# A helical minibinder against a Calidithermus carboxypeptidase regulatory-like domain

The target is a carboxypeptidase regulatory-like domain protein from Calidithermus, possibly one domain of a longer chain. The site is a largely nonpolar face of strands, bordered by loops and a helical stretch. The binder has 88 residues in three helices.

Target sequence: MAGVLAACGGGGGASGGEIQGSVRAPAGGSAAGSRVIACFVEGNQCNAQSPNTRATVVGANGAYNLSLAAGQYVVLAIKDVDGSGSLTAGDYGGIYTEGGKVVAVSPPKAGVNIQMEVLTEDSGLRAQGLEGIPSR

Starting binder: SSSYVRRLLRFFLAYYRLMRRVEEEEEGGEGGSEEAFIEALAFAFNFMANVLFVLERRGEEPTEEAMERVMRRNAEAHLRAFRRRLRA

In silico complex, binder last:
């Protein structure tokens, strides 16, 4: 899993900047109104609670722009297709990859393009298997 | 490539839905703000990224079985952190 970490350190990303790119929907769908989330990488994880973790809305043409502090980010795109306010099967999701692997990016960077797929309920995690994890 | 990403997205959705059940238990099903939706997505994404980092450190390929194993081991602690966030 060598492609997940942005090992280079602060030298390349010291000043921060923008990431830019496009989001594409599955065939027959629209990417407009999707959300792009850049999750700030700290050590061996991305930190959802970091003030560096930012999100933006994808424009009508599928384009987006995010201003980010210096650092490394893993980037996700999500669309709530039916407007339910929750993410369910049938909605869209995608993750930024290079060479078929999830990689972190360091601003500034153009061409951070994400192809979304239709999300399905048939995951590798059985719902029953997750039922055994304490939720109480 | 698409198989790898598809597996990650399935895990992401499954974990997000588990987190939604926890949220309903703590808040009585009162979702709805855009900010809350984005934060929940970022938390689920954080969990998925952590699973990948654990597998990378162990030199394991992110097969469905390997990801499922790591998720089961780490989900309890992550969900406790999420509950603390909801109560803060």

The structures and binding outcomes described here are computed predictions, with no affinity measurements behind them. Each round makes substitutions in the template, the best binder so far, and is compared with it.

## Helix 1 and the strand face

Round 1 puts alanine in place of Leu9 and Glu25, and tyrosine in place of Arg72. Leu9 lies across target Gly93, Gly94, Ile95, Glu117 and Leu119, while Glu25 and Arg72 hydrogen-bond to target Ser135 and Gly129, respectively. Predicted binding is greatly reduced, and no reliable complex emerges. Alanine may leave the flat glycine patch uncovered, though the substitutions cannot be separated.

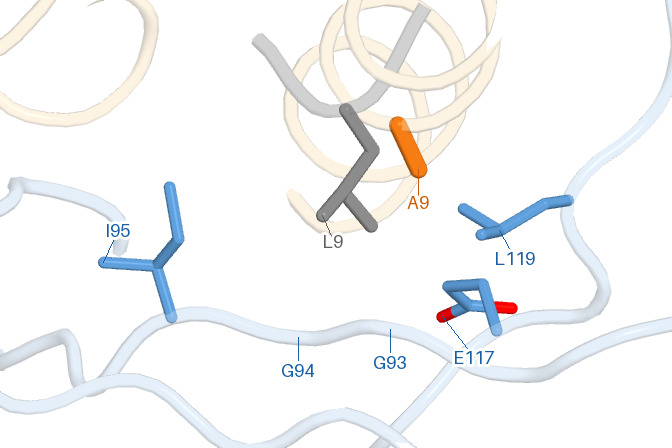
Alanine in place of Leu9 near target Gly93, Gly94 and Ile95, with the old side chain gray, the new one orange and target residues blue. Only one of the repeated predictions is pictured each time, with dashes for its possible hydrogen bonds; the text follows the consensus of the predictions, so the two can differ.

Round 2 tries glutamine in place of Phe11, which rests on target Leu125, and lysine in place of Glu64, which grazes it. The modelled interaction gets weaker. Gln11 hydrogen-bonds to target Asp122, perhaps a poor exchange for nonpolar contact, and binder Arg21 loses its salt bridge to target Glu131.

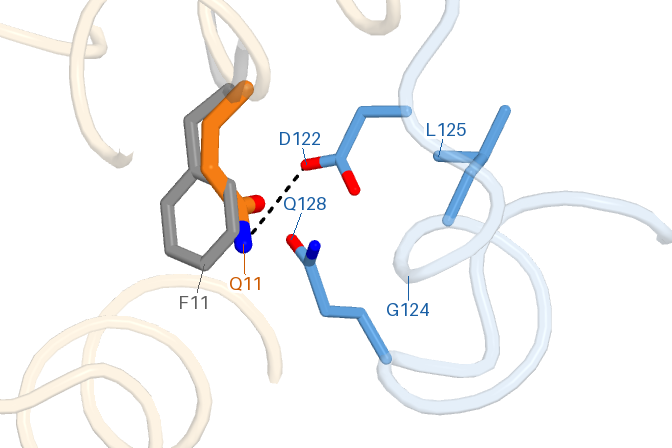
Glutamine in place of Phe11 near target Asp122 and Leu125.

Round 3 introduces tyrosine in place of Phe12, phenylalanine in place of Tyr16 and lysine in place of Phe45. Phe12 touches target Leu76, Ile78 and Leu87, and Tyr16 hydrogen-bonds to target Ser86 and Leu87. Phe45, in helix 2, covers target Cys39, Val74, Val75, Leu76 and Ile95. The combination is expected to hurt badly and yields no dependable placement. Burying lysine's charge in this nonpolar patch is a plausible cause.

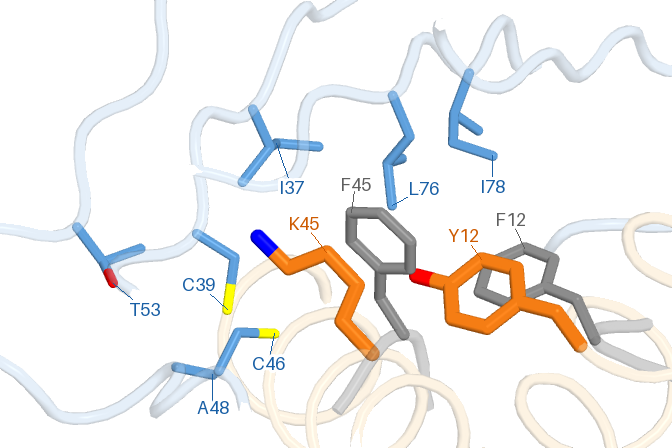
Lysine in place of Phe45 and tyrosine in place of Phe12, near target Cys39, Leu76 and Ile78.

Round 4 has glutamine in place of Val5, which just reaches target Thr97, and tryptophan in place of Phe43, which lies against target Ala48 and Gln49. The pair is predicted to boost binding and enters the template. Trp43 keeps the same partners, while Gln5 hydrogen-bonds to target Glu117 and the backbone of target Ile95 and Gln115. A longer side chain that both donates and accepts hydrogen bonds seems to suit these exposed groups, though tryptophan may contribute too.

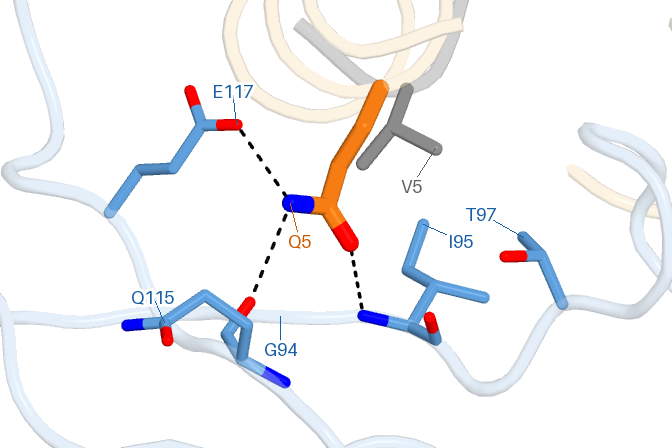
Glutamine in place of Val5 near target Ile95, Gln115 and Glu117.

Round 5 puts valine in place of Leu13, which contacts target Leu87, Thr88 and Ala89, and methionine in place of Tyr16, which rests on target Leu87 and hydrogen-bonds to its backbone. The modelled interaction gets much weaker. Val13 meets target Leu119 instead of the loop, and Met16 keeps its packing without the hydrogen bond. Together they probably loosen the hold on this loop.

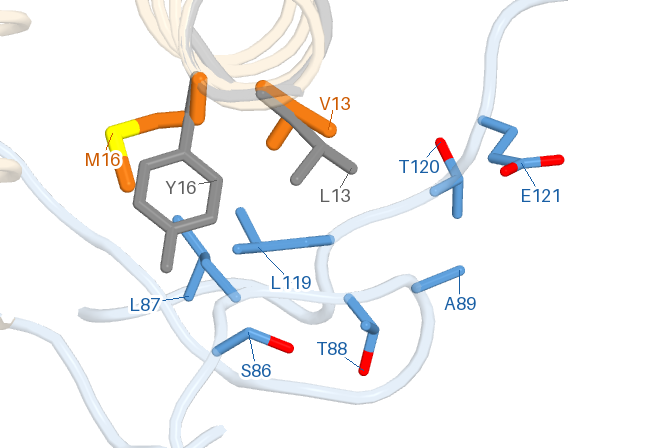
Valine in place of Leu13 and methionine in place of Tyr16, near target Leu87, Thr88 and Leu119.

## The rim and neighbouring strands

Round 6 brings leucine in place of Phe11, phenylalanine in place of Glu56 and serine in place of Glu76. In this template Phe11 has no lasting contact, Glu56 meets target Met1 and Gly3 and hydrogen-bonds to the target Val4 backbone, and Glu76 touches target Pro134. Predicted binding is reduced. Phe56 touches target Val4 without the hydrogen bond, while Ser76 gains one to target Pro134. Binder Leu9 and Phe12 also lose some strand contact, which may matter more.

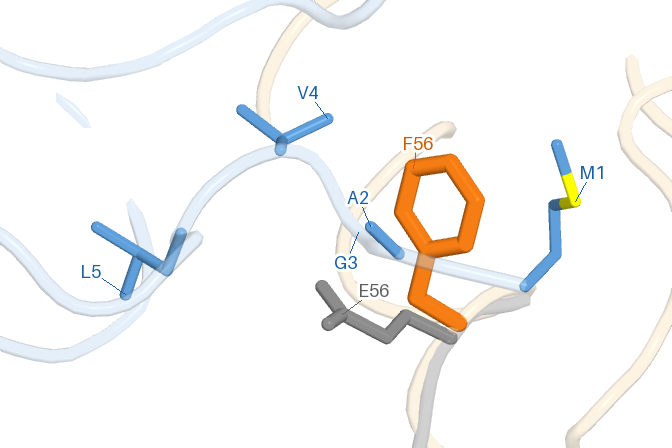
Phenylalanine in place of Glu56 near target Met1, Gly3 and Val4.

Round 7 tests arginine in place of Leu9, over target Gly93 to Ile95, and glutamate in place of Asn50, which brushes target Asn44 and Gln45. These are predicted to diminish binding sharply, leaving no credible bound arrangement. Together with round 1, this suggests that position 9 needs nonpolar bulk, even with target Glu117 nearby.

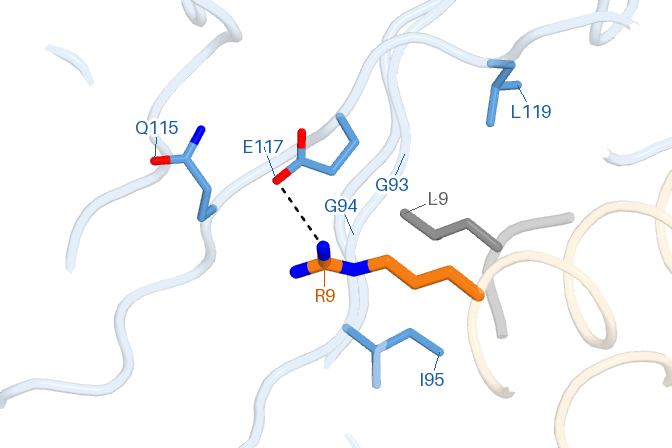
Arginine in place of Leu9 near target Gly94, Ile95 and Glu117.

Round 8 uses aspartate in place of Glu34 and Glu76, and histidine in place of Arg80. Glu34 forms a salt bridge with target Arg35, Glu76 touches target Pro134, and Arg80 has no regular partner. Predicted binding is essentially unchanged, so the template stays. Asp34 preserves the bridge, Asp76 only skims the target's tail, and His80 remains free. Charge may matter more than length at position 34.

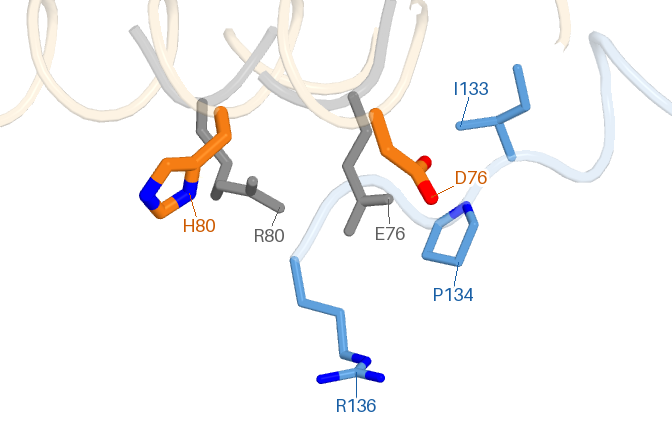
Aspartate in place of Glu76 and histidine in place of Arg80, near target Ile133, Pro134 and Arg136.

Round 9 places valine at Tyr4, lysine at Val22 and phenylalanine at Glu60. Tyr4 lies on target Gly100 and Lys101, Val22 grazes target Ser135, and Glu60 has no stable contact. The set is expected to hurt. Val4 loses touch with the target and Phe60 finds no partner. Lys22 hydrogen-bonds to the backbone of target Glu131 and Ile133, but bonds to a probably mobile tail may be worth little.

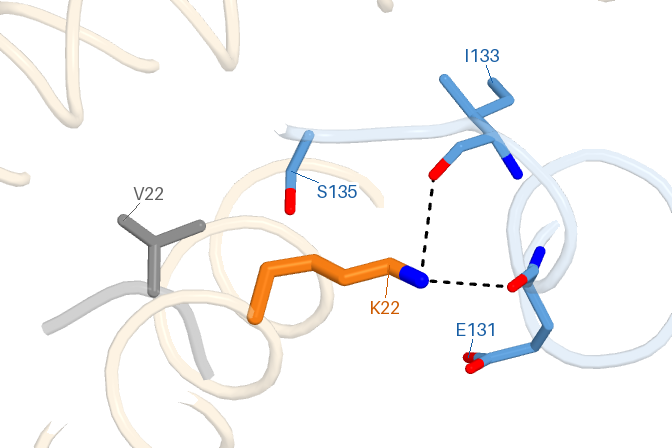
Lysine in place of Val22 near target Glu131, Ile133 and Ser135.

## Helix 2 and the flanking contacts

Round 10 has isoleucine in place of Ala42, and alanine in place of Asn46 and Met71. Ala42 touches target Ala48, Asn46 hydrogen-bonds to the target Cys46 backbone, and Met71 rests on target Leu130. Predicted binding is greatly improved, and all three are carried forward. Ile42 spans target Ile37, Ala48 and Thr53, Ala46 fits against target Cys46 and Ala48, and Ala71 makes only light contact. Isoleucine probably fills spare room while the small Ala46 allows a close approach. Binder Tyr4 and Arg10 also gain hydrogen bonds, to target Val102 and Thr120.

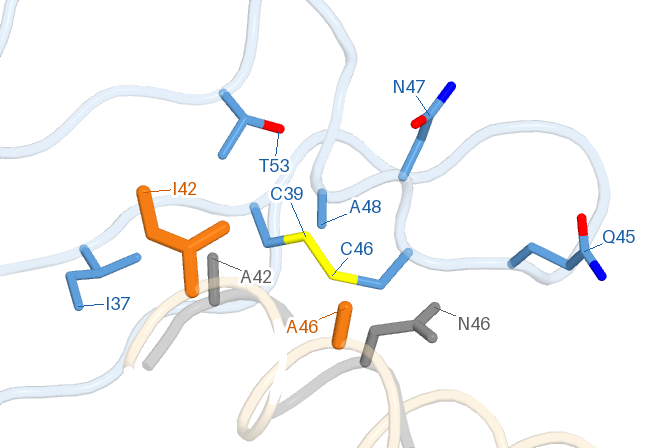
Isoleucine in place of Ala42 and alanine in place of Asn46, near target Ile37, Cys46, Ala48 and Thr53.

Round 11 tries proline in place of Arg57, which brushes target Asn44, and isoleucine in place of Leu79, which skims target Ile133 and Ser135. The modelled interaction gets far weaker. Pro57 makes no lasting contact, Ile79 stays marginal, and binder Tyr4 and Gln5 lose backbone hydrogen bonds. The slight original contacts hardly explain this, but proline may distort helix 2.

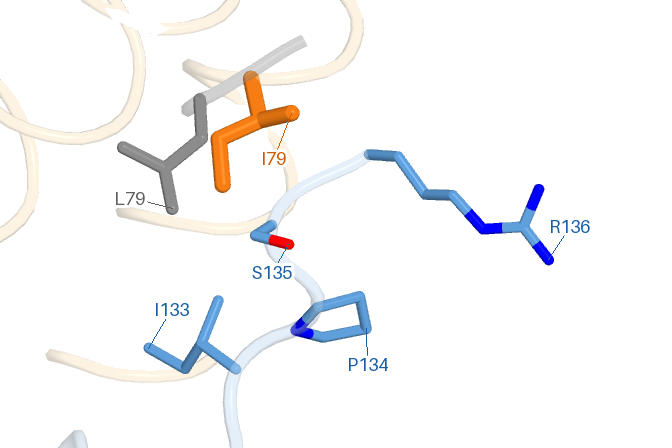
Isoleucine in place of Leu79 near target Ile133, Pro134 and Ser135.

Round 12 introduces isoleucine in place of Phe45, lysine in place of Arg80 and tyrosine in place of Arg85. Phe45 covers the patch around target Val74, Arg80 now hydrogen-bonds to the target Arg136 backbone, and Arg85 grazes target Gln49. A large loss of binding is predicted. Lys80 loses its partner, Tyr85 settles on target Gln49, and Ile45 reaches only target Ile37 and Leu76. Being nonpolar is apparently not enough at position 45, where a ring covers more surface.

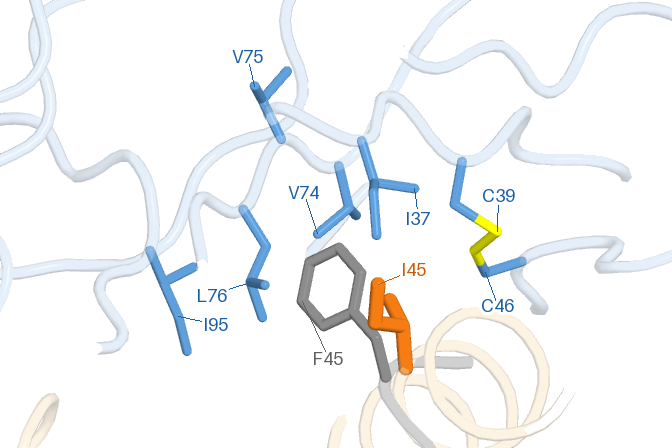
Isoleucine in place of Phe45 near target Ile37, Val74 and Leu76.

Round 13 puts glutamine in place of Tyr4, tyrosine in place of Gln5 and lysine in place of Arg21. Tyr4 lies along target Gly100 to Val102, Gln5 hydrogen-bonds to target Ile95, Gln115 and Glu117, and Arg21 has no consistent partner. The substitutions are expected to hurt considerably. Gln4 and Lys21 are unengaged. Tyr5 packs against the strands and keeps the bond to target Ile95, but apparently cannot replace glutamine's wider network.

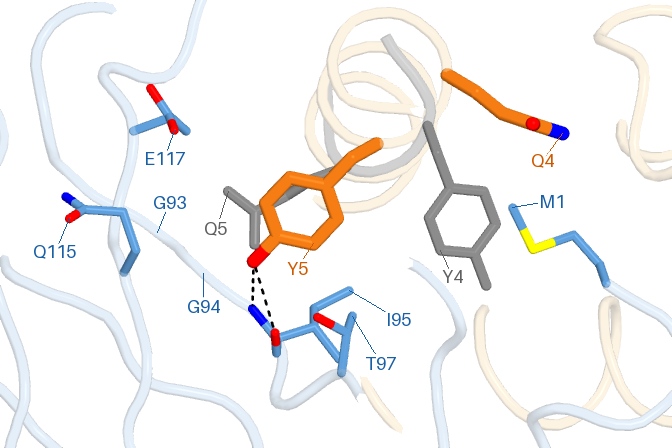
Tyrosine in place of Gln5 and glutamine in place of Tyr4, near target Ile95, Gln115 and Glu117.

## Around target Leu76 and Leu87, and helix 3

Round 14 tests leucine in place of Phe12, which contacts target Leu76, Ile78 and Leu87, and glutamate in place of Ala71, which skims target Leu130 and Ile133. Predicted binding is about the same, and neither is kept. Glu71 stays peripheral. Leu12 retains only target Leu76, but binder Leu41 now touches that residue too, possibly compensating for the smaller side chain.

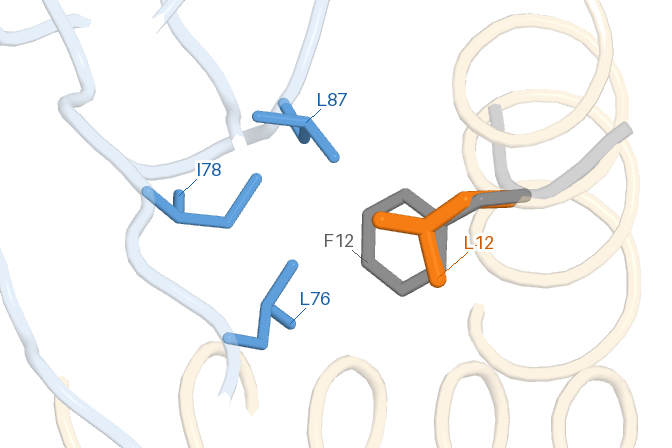
Leucine in place of Phe12 near target Leu76, Ile78 and Leu87.

Round 15 has glutamine in place of Phe12, on that same patch, with aspartate in place of Glu56 and tryptophan in place of Arg83. Glu56 now forms a salt bridge with target Lys101, and Arg83 hydrogen-bonds to target Ser135. Predicted binding falls steeply. Gln12 scarcely reaches target Leu76, and the other two lose their contacts. The contrast with leucine suggests that position 12 should be nonpolar, although the lost polar bonds may share the blame.

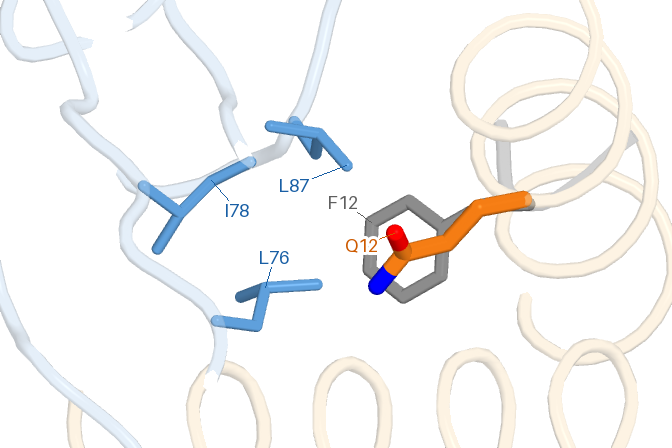
Glutamine in place of Phe12 near target Leu76, Ile78 and Leu87.

Round 16 alters helix 3, with alanine in place of Glu68, arginine in place of Ala71 and glutamate in place of Arg72. The first two lightly touch the target between Arg126 and Ile133, and Arg72 hydrogen-bonds to the target Gly129 backbone. The changes are predicted to diminish binding. Ala68 makes no contact, and Arg71 bonds to the target Gln128 backbone. Glu72 cannot donate arginine's hydrogen bond, and binder Tyr4 and Arg10 lose theirs, which together may outweigh the gain.

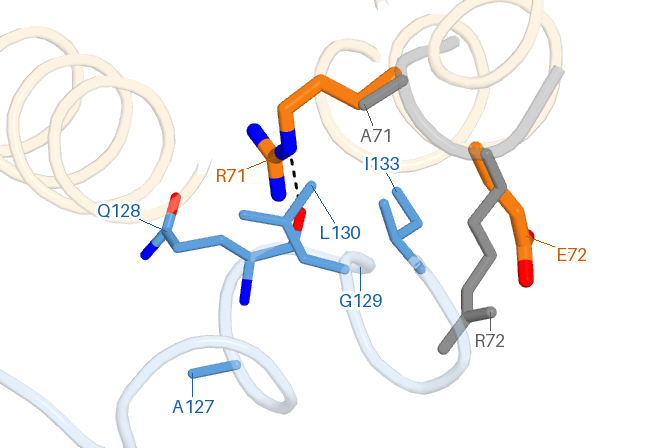
Arginine in place of Ala71 and glutamate in place of Arg72, near target Gln128, Gly129 and Leu130.

Round 17 tries arginine in place of Phe45, over target Val74 to Leu76, and methionine in place of Leu52, which touches target Val102. The modelled interaction gets much weaker, with no trustworthy binding geometry. As with lysine, the likely difficulty is a charge on the nonpolar strand face.

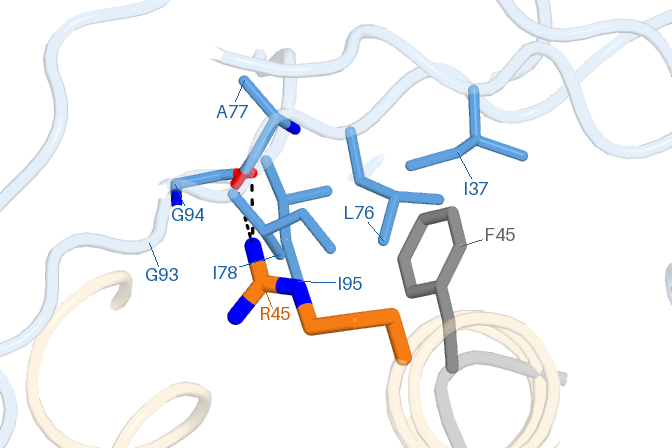
Arginine in place of Phe45 near target Leu76, Ile78 and Ile95.

Round 18 puts tyrosine in place of Phe37, which touches target Asp80 and Gly85 to Leu87, and asparagine in place of Ala46, which sits against target Cys46 and Ala48. Predicted binding is reduced. Tyr37 loses target Asp80, while Asn46 regains its hydrogen bond to target Cys46. Either the added hydroxyl or the larger residue at 46 may spoil a close fit.

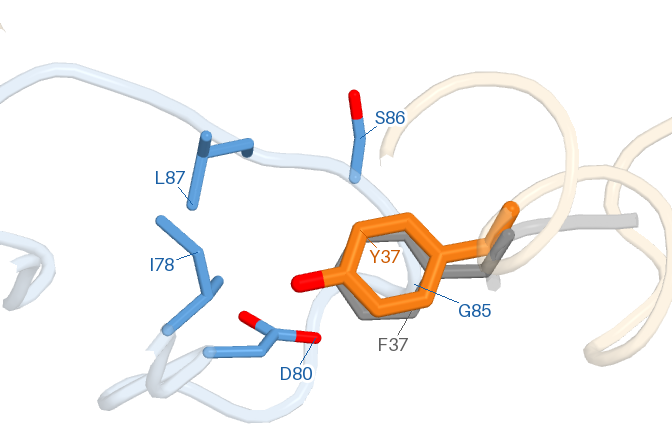
Tyrosine in place of Phe37 near target Asp80, Gly85 and Leu87.

Round 19 brings glutamine in place of Arg17, alanine in place of Leu41 and aspartate in place of Glu76. Arg17 forms a salt bridge with target Glu121, Leu41 contacts target Ile37, Ile78 and Leu87, and Glu76 touches target Pro134. The set is expected to help and joins the template. Gln17 hydrogen-bonds to target Glu121, Ala41 makes only slight contact, and Asp76 has no steady partner. Binder Phe37 now reaches target Ile78 and binder Arg20 bonds to target Gly85, so removing bulk may let neighbours settle closer. The predicted gain comes despite binder Tyr4 losing target Lys101 and Val102.

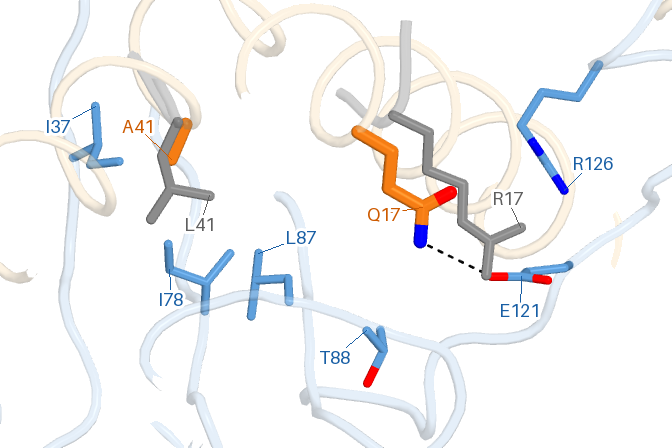
Glutamine in place of Arg17 and alanine in place of Leu41, near target Ile37, Ile78 and Glu121.

## The resulting complex

The best design combines the substitutions of rounds 4, 10 and 19. It is predicted to bind far better than the starting binder, with a confidently modelled interface.

Final binder: SSSYQRRLLRFFLAYYQLMRRVEEEEEGGEGGSEEAFIEAAIWAFAFMANVLFVLERRGEEPTEEAMERVARRNADAHLRAFRRRLRA

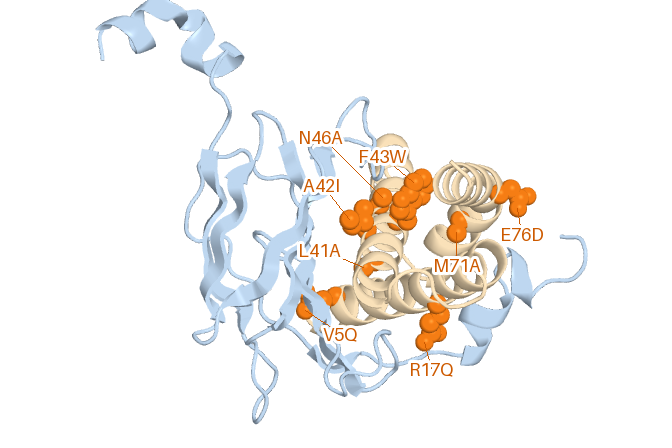
The whole final complex, with the target pale blue, the binder pale orange and side chains that differ from the start as orange spheres.

## What the target wants from a binder

The predictions favor nonpolar cover of the strand face by helices 1 and 2, although no substitution was tested alone. Binder position 45 favors phenylalanine over target Cys39 and Val74 to Leu76, and position 9 favors leucine over target Gly93 to Ile95. Position 12 accepts phenylalanine or leucine. Leu13, Tyr16 and Phe37 of the binder hold the loop around target Leu87. Along helix 2, the favored pattern mixes larger residues, Ile42 and Trp43, with alanines at 41 and 46.

At the margins, the predictions favor glutamine at binder position 5 for target Glu117 and the nearby backbone, glutamine at 17 for target Glu121, and acidic residues at 34 and 56 for target Arg35 and Lys101. They disfavor charge at 9 or 45, a polar residue at 12, shrinking 9, 13 or 45, and proline in helix 2. Extra hydrogen bonds to the target's C-terminal stretch bring no predicted gain in the combinations tried, and seem a poor trade for packing on the strands.